# Fitting a minibinder to the helical face of an ANTAR domain protein

The chemical problem at this site was how to recognize a surface with few polar handles. The target, an ANTAR domain-containing protein from Mycobacteriaceae, offered a helical face made largely of leucine and alanine. Such surfaces give a binder little to pair charges with, and nonpolar side chains can slide over them in many ways.

Target sequence: MTQLDIEIEPEHQAIGARLGLALVDGDPDRVDAALSEAATAGLDATLAILAVQTRNLVAALMILQGLEDTRAVFARTILDAGLASDG

Starting minibinder, 69 residues: DKEEVKEIVENFLASIKRMKEKNPDDPEKQEIYDKLEEALEEILDAIDSGDIEKILEGLVLLQEIFLSI

Structure prediction before any mutation:
């Protein structure tokens, strides 16, 4: 699921997803393209992408930590996103 | 809104600081946390100034640090 159910426009979610995939794939041309899309979309779009990516990075970092106590932070982040979509 | 995004970034920064406190004897993790902390602080400054290029640079830096793990 690349689409997130949070307070972000679907168009901006798509840009963020393309940036994320390009970075995972290590493809600098696609990274540059996604960054150009975000810059063209403006400050609001860039801030929205930052918010989504930050939440994803928090979750990923907590998993890599392997710490039991960090599960609460990770679970809260996912629950907030999931509960907003369950409504 | 800038304030909502700033709060999300500040929460991430706080999580990093907690991880540093929980892992004081792990220099490899400490180095990663230091890099993440520095990047997040620069992103907060960029948000305040509305500098889209700096915000995007910070995003890429965060992802590169994470992928280096």
């Amino acid at each position: 699921m690349t689409q997130l159910d949070i307070e972000i426009e679907p168009e901006h979610q798509a840009i963020g997803a393309r940036l994320g995939l390009a970075l995972v794939d290590g493809d600098p041309d696609r990274v540059d393209a996604a960054l150009s899309e975000a810059a063209t979309a403006g400050l609001d779009a860039t801030l929205a992408i930052l918010a989504v990516q930050t939440r994803n990075l928090v979750a990923a970092l907590m998993i890599l930590q392997g710490l039991e106590d960090t599960r609460a932070v990770f679970a809260r982040t996912i629950l907030d996103a999931g509960l907003a979509s369950d409504g | 809104d800038k304030e909502e995004v700033k709060e999300i970034v500040e929460n991430f920064l706080a999580s990093i600081k907690r991880m540093k406190e929980k892992n004081p004897d792990d220099p490899e993790k400490q180095e990663i946390y230091d890099k993440l902390e520095e990047a997040l602080e620069e992103i907060l400054d960029a948000i305040d100034s509305g500098d889209i290029e700096k915000i995007l640079e910070g995003l890429v830096l965060l992802q590169e640090i994470f992928l280096s793990i």

All structures and binding effects here were computed, and it would take experiments to confirm them. Each mutant was built on the best design so far, called the template, and compared with it. Substitutions were always in the binder, and target residues are labelled as such. The first template was the starting design, which had no reliable modelled binding mode.

## Helix 3, with nearby and distant positions

Carrying glutamate in place of Ile52, the binder was predicted to bind worse than the template. Neither version settled into a dependable pose, so no contacts could explain the drop. The substitution put a charge on a nonpolar position of helix 3, which would be costly if binding had to strip away its water.

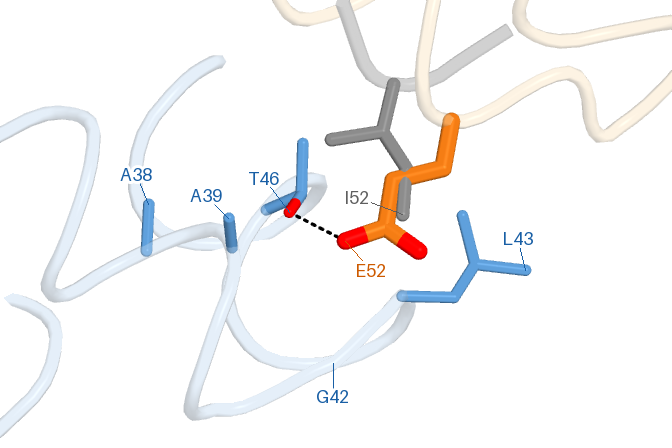
Glutamate in place of Ile52 near target Ala39, Leu43 and Thr46, with the old side chain gray, the new one orange and target residues blue. Each close-up shows one of several predicted models, with close polar atoms joined by dashes; the text follows the consensus of the predictions, so the two can differ.

Histidine in place of loop residue Asn23, together with valine in place of Leu56 in helix 3, pushed predicted binding downward. The placement on the target stayed uncertain. Valine has less reach than leucine and favors helices less, but its effect could not be separated from the histidine's.

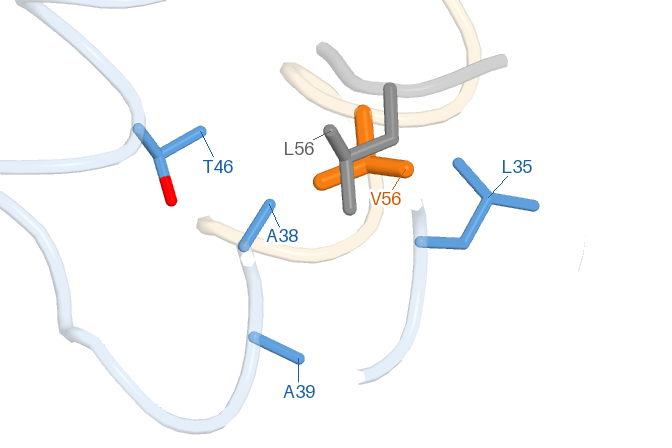
Valine in place of Leu56, beside target Leu35, Ala38, Ala39 and Thr46.

In silico, the mutant with valine in place of Ile55 and alanine in place of Leu59 declined in affinity. Both substitutions trimmed helix 3, roughly a turn apart. Lost hydrophobic surface was a plausible cause, though there was no trustworthy complex to check it against.

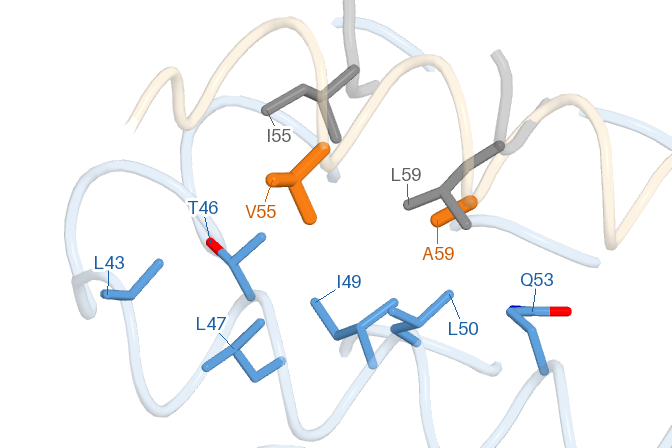
Valine in place of Ile55 and alanine in place of Leu59, near target Thr46, Leu50 and Gln53.

Glutamine in place of Glu7 was computed to be neutral for binding. This removed a charge from helix 1 while keeping nearly the same shape. The pose remained unresolved, and the template kept its glutamate.

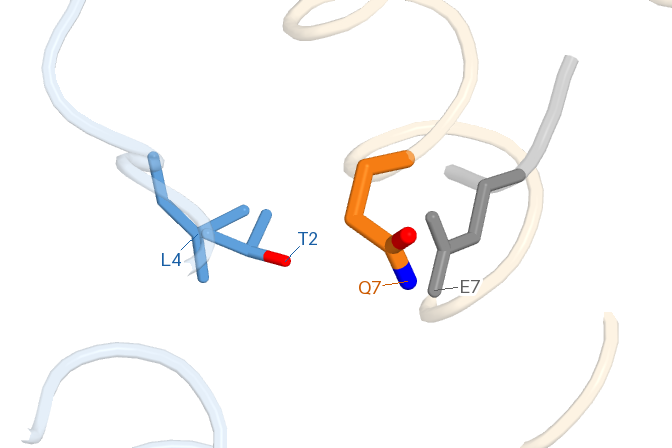
Glutamine in place of Glu7, with target Thr2 and Leu4.

With glutamine in place of Leu56, the binder was expected to bind less well. Again no contacts could be assigned. Here position 56 changed alone, which suggested that a polar amide was a poor substitute for leucine's branched hydrocarbon.

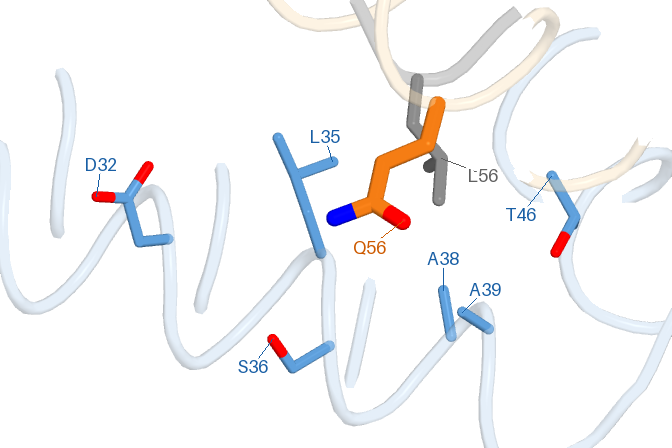
Glutamine in place of Leu56, near target Leu35, Ala38, Ala39 and Thr46.

Valine in place of Ile52 plus asparagine in place of Leu56 sent modelled binding down. This mutant also lacked a dependable pose. It shortened one nonpolar side chain and made the other polar, and either could have been responsible. The starting design remained the template.

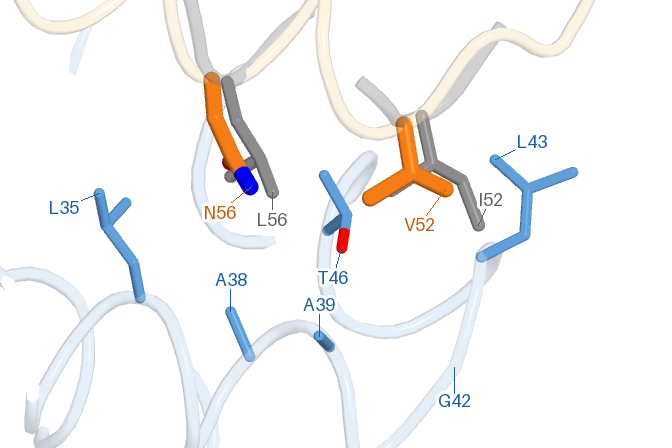
Valine in place of Ile52 and asparagine in place of Leu56, near target Leu35, Ala39, Leu43 and Thr46.

## The two ends of the binder

For the mutant with valine in place of Phe66, computed affinity improved over the template. A well-defined complex now appeared, with Val66, near the end of helix 3, resting against target Leu57. The aromatic ring may have been too bulky to let the helices lie together, although the earlier pose was too uncertain to demonstrate a clash. This mutant became the template.

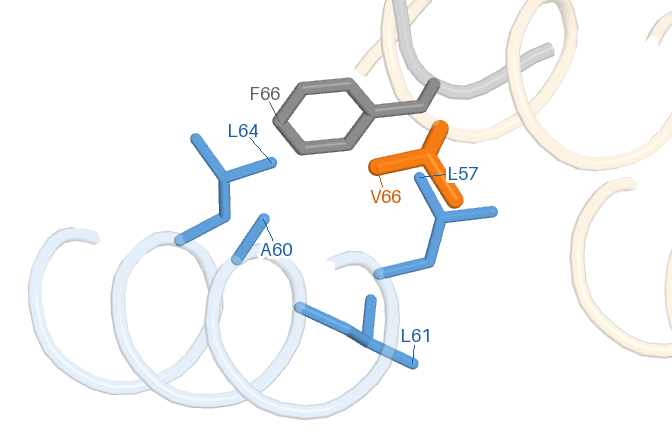
Valine in place of Phe66, with target Leu57, Ala60, Leu61 and Leu64.

Serine in place of Asp1 came out as stabilizing for binding in the prediction. Neither residue, at the very start of the chain, held a lasting contact with the target. Farther along, binder Met19 picked up a contact with target Met62, but the contacts did not reveal how removing a distant negative charge helped. Ser1 joined Val66 in the template.

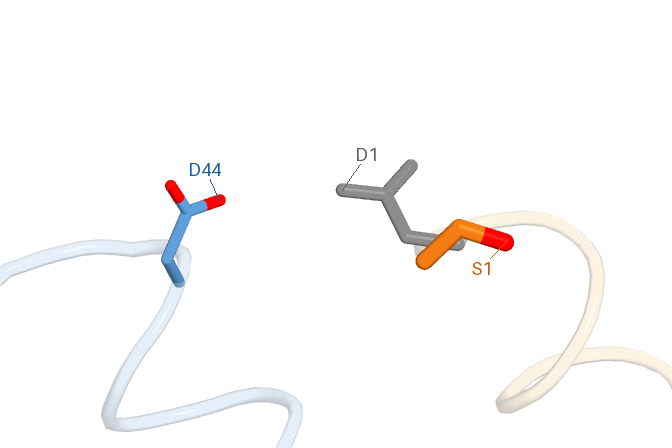
Serine in place of Asp1, shown with target Asp44.

## The surface from target Leu35 to Leu50

Carrying phenylalanine in place of Ile52, the binder was predicted to bind far worse. In the template, Ile52 lay against target Ala39, Gly42, Leu43 and Thr46, whereas the mutant could no longer be placed reliably. Alanine and glycine let a partner approach close to the backbone, and a rigid ring probably did not fit that space. Being hydrophobic was apparently not enough.

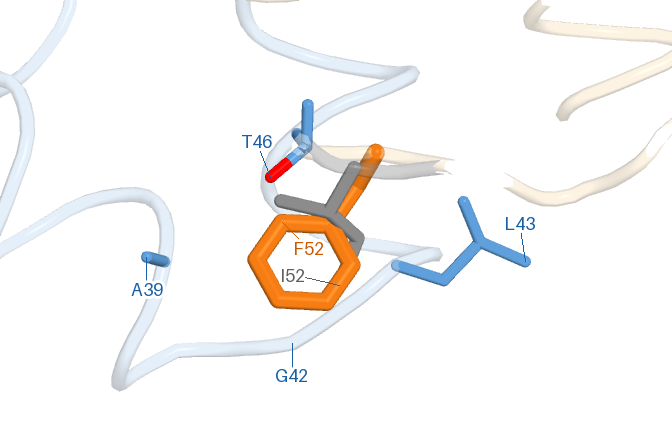
Phenylalanine in place of Ile52, laid onto the earlier design's pose beside target Ala39, Gly42, Leu43 and Thr46.

Phenylalanine in place of Ile47 drove expected binding sharply downward. This helix 2 isoleucine had nestled against target Leu47 and Leu50, and the defined binding mode disappeared when it was replaced. The larger ring may have crowded those leucines or disturbed the binder's own helical packing.

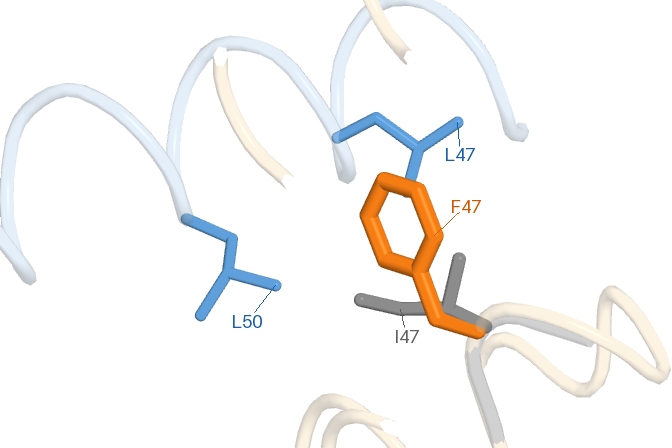
Phenylalanine in place of Ile47, overlaid on the earlier design's pose with target Leu47 and Leu50.

With glutamate in place of Lys2 and threonine in place of Ile52, affinity in silico fell far below the template's. Lys2, in helix 1, had only grazed target Leu47, while Ile52 had filled the patch around target Ala39 and Leu43. No dependable pose survived. Threonine keeps isoleucine's branching but is smaller and carries a hydroxyl, making it the likelier culprit, though the charge reversal was never tested alone.

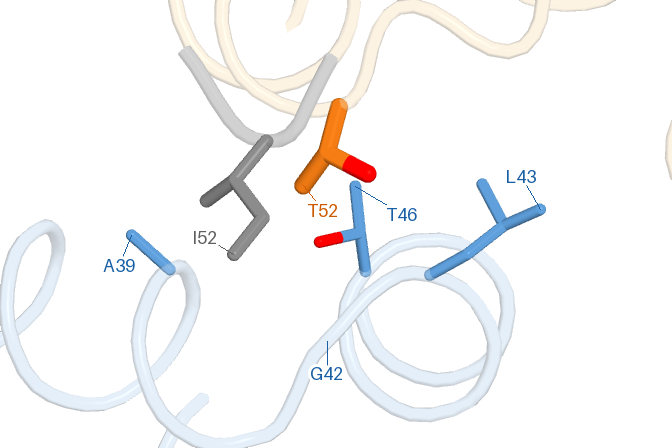
Threonine in place of Ile52, near target Ala39, Gly42, Leu43 and Thr46.

The computed verdict on alanine in place of Leu56 was strongly destabilizing for binding. Leucine had spanned target Leu35, Ala38, Ala39 and Thr46, and the mutant lost its defined pose. A lone methyl group presumably could not cover that surface. Together with the earlier glutamine, valine and asparagine mutants, this suggested that position 56 needed both reach and nonpolar character. The template still carried only Ser1 and Val66 as substitutions.

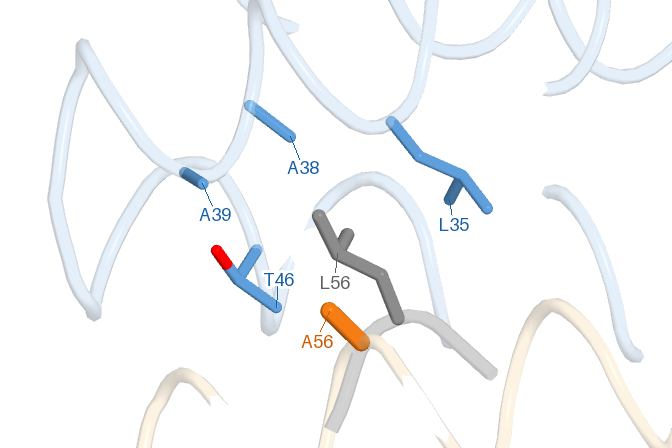
Alanine in place of Leu56, facing target Leu35, Ala38, Ala39 and Thr46.

## Helix 1, the loops and the middle of helix 3

With leucine in place of Ile8 and isoleucine in place of Phe12, both in helix 1, the binder was predicted to bind about like the template. Position 8 kept target Ala51 and Thr54 but exchanged target Arg55 for Leu4. Position 12 kept target Thr54 and Leu57, gave up Val58 and Leu61, and reached Phe74.

Elsewhere, binder Ser15 met target Phe74 and hydrogen-bonded to target Thr77, while binder Arg18 met target Val73. Binder Met19, Ile55 and Val60 lost their respective contacts with target Met62, Leu50 and Leu23. Gains and losses seemed to cancel, and neither substitution was kept.

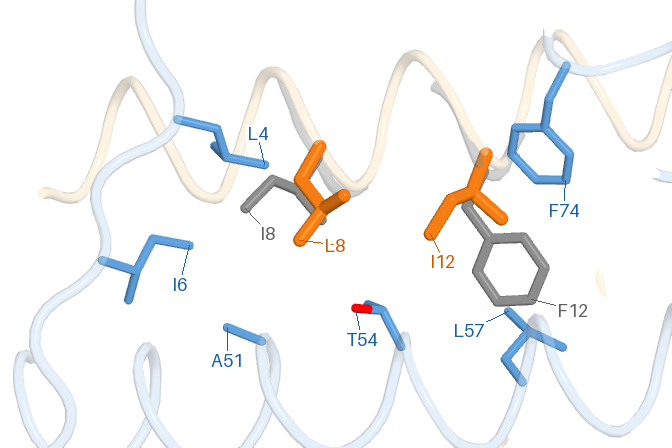
Leucine in place of Ile8 and isoleucine in place of Phe12, with the old binder laid onto the new pose near target Leu4, Ala51, Thr54, Leu57 and Phe74.

Asparagine in place of Gly50, combined with threonine in place of Gln63, pushed predicted binding far upward. In the loop before helix 3, glycine had only brushed target Leu43, whereas asparagine sat properly against it. In helix 3, Thr63 retained glutamine's packing with target Leu23 and Leu57 but dropped its hydrogen bond to the backbone of target Gly20. Binder Val60 also gained target Leu19, and binder Ile8 lost target Arg55.

A fuller loop contact and a more compact residue between the leucines could each have improved the fit, and neither was tested separately. The pair evidently did well without that hydrogen bond. Both substitutions entered the template.

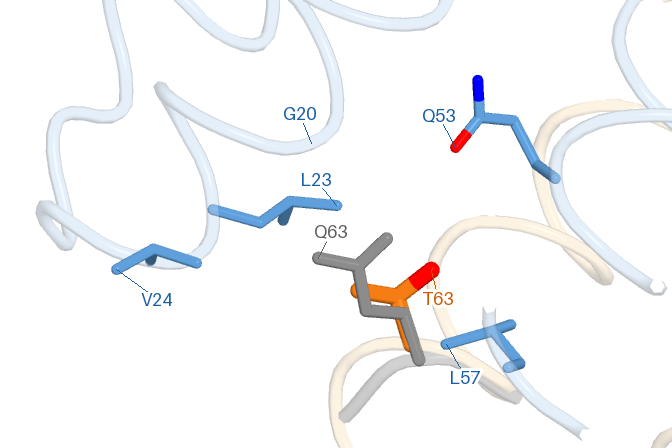
Threonine in place of Gln63, with target Gly20, Leu23 and Leu57.

When leucine in place of Ile8 was tried alone, modelled affinity declined relative to the new template. Isoleucine had touched target Ala51 and Thr54, but leucine held only Ala51. Binder Val5 also lost target Ala51, and binder Val60 lost target Leu19. Leucine has the same volume but branches farther from the backbone, which may have shifted how the binder sat.

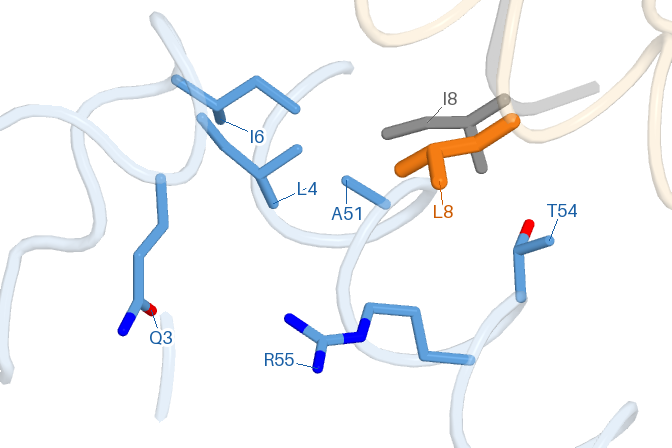
Leucine in place of Ile8, near target Ala51, Thr54 and Arg55.

Leucine in place of Ile8 with tyrosine in place of Asn23 was calculated to be destabilizing for binding. This time Leu8 kept both target Ala51 and Thr54. Where Asn23 had made no lasting contact, the tyrosine lay against target Gln65 and hydrogen-bonded to target Asp69. Binder Val5 moved from target Ala51 to Ile6, binder Phe12 traded target Leu61 for Phe74, binder Ser15 gained target Phe74, and binder Val9 lost target Leu50.

All the mutants with Leu8 had rearranged contacts along helix 1, and none was predicted to beat its template. Here the new peripheral contacts apparently did not make up for the lost packing, though the tyrosine's own effect remained unknown.

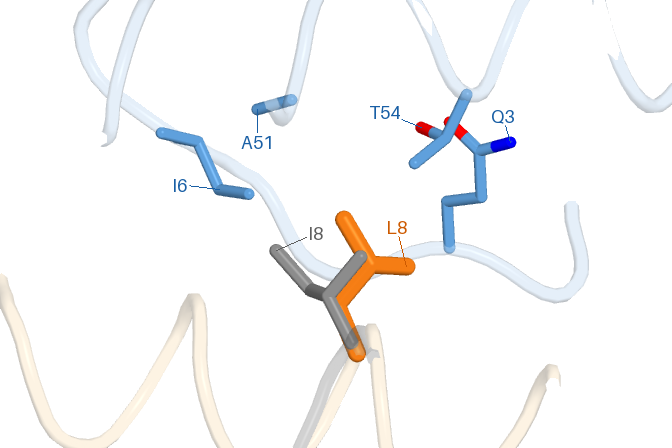
Leucine in place of Ile8, with the old binder superimposed on the new pose near target Ile6, Ala51 and Thr54.

## The whole interface

The best design carried serine in place of Asp1, asparagine in place of Gly50, threonine in place of Gln63 and valine in place of Phe66. It was predicted to bind far better than the starting design, through a well-defined interface.

Final sequence: SKEEVKEIVENFLASIKRMKEKNPDDPEKQEIYDKLEEALEEILDAIDSNDIEKILEGLVLLTEIVLSI

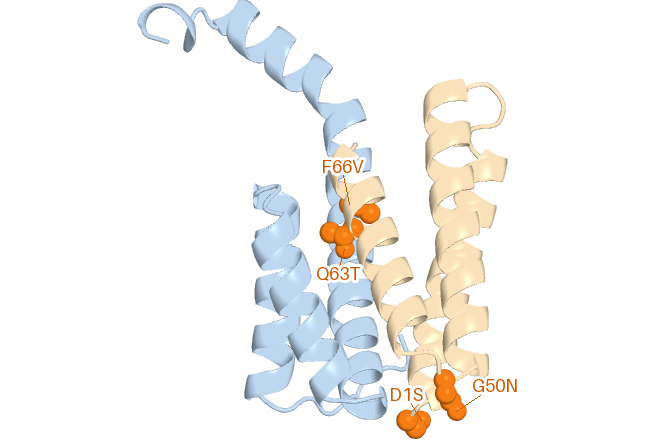
The final complex, with the target pale blue, the binder pale orange and side chains that differ from the start as orange spheres.

For this target, the predictions favored closely fitted aliphatic side chains. The best-supported binder positions were Ile52 against target Ala39, Gly42, Leu43 and Thr46, Leu56 across target Leu35, Ala38, Ala39 and Thr46, and Ile47 on target Leu47 and Leu50. Binder Ile55 and Leu59 also covered target Leu50. Along helix 1, Ile8 suited target Ala51 and Thr54, while Phe12 spread over target Thr54, Val58 and Leu61.

Toward the end of helix 3, the models preferred compact residues, with Val66 on target Leu57 and Thr63 between target Leu23 and Leu57. Thr63 was supported only in combination with Asn50, and the preference for Ser1 went unexplained. The predictions argued against phenylalanine at binder positions 47, 52 and 66, a charge at 52, a small or polar residue at 56, and trading central packing for hydrogen bonds at the rim.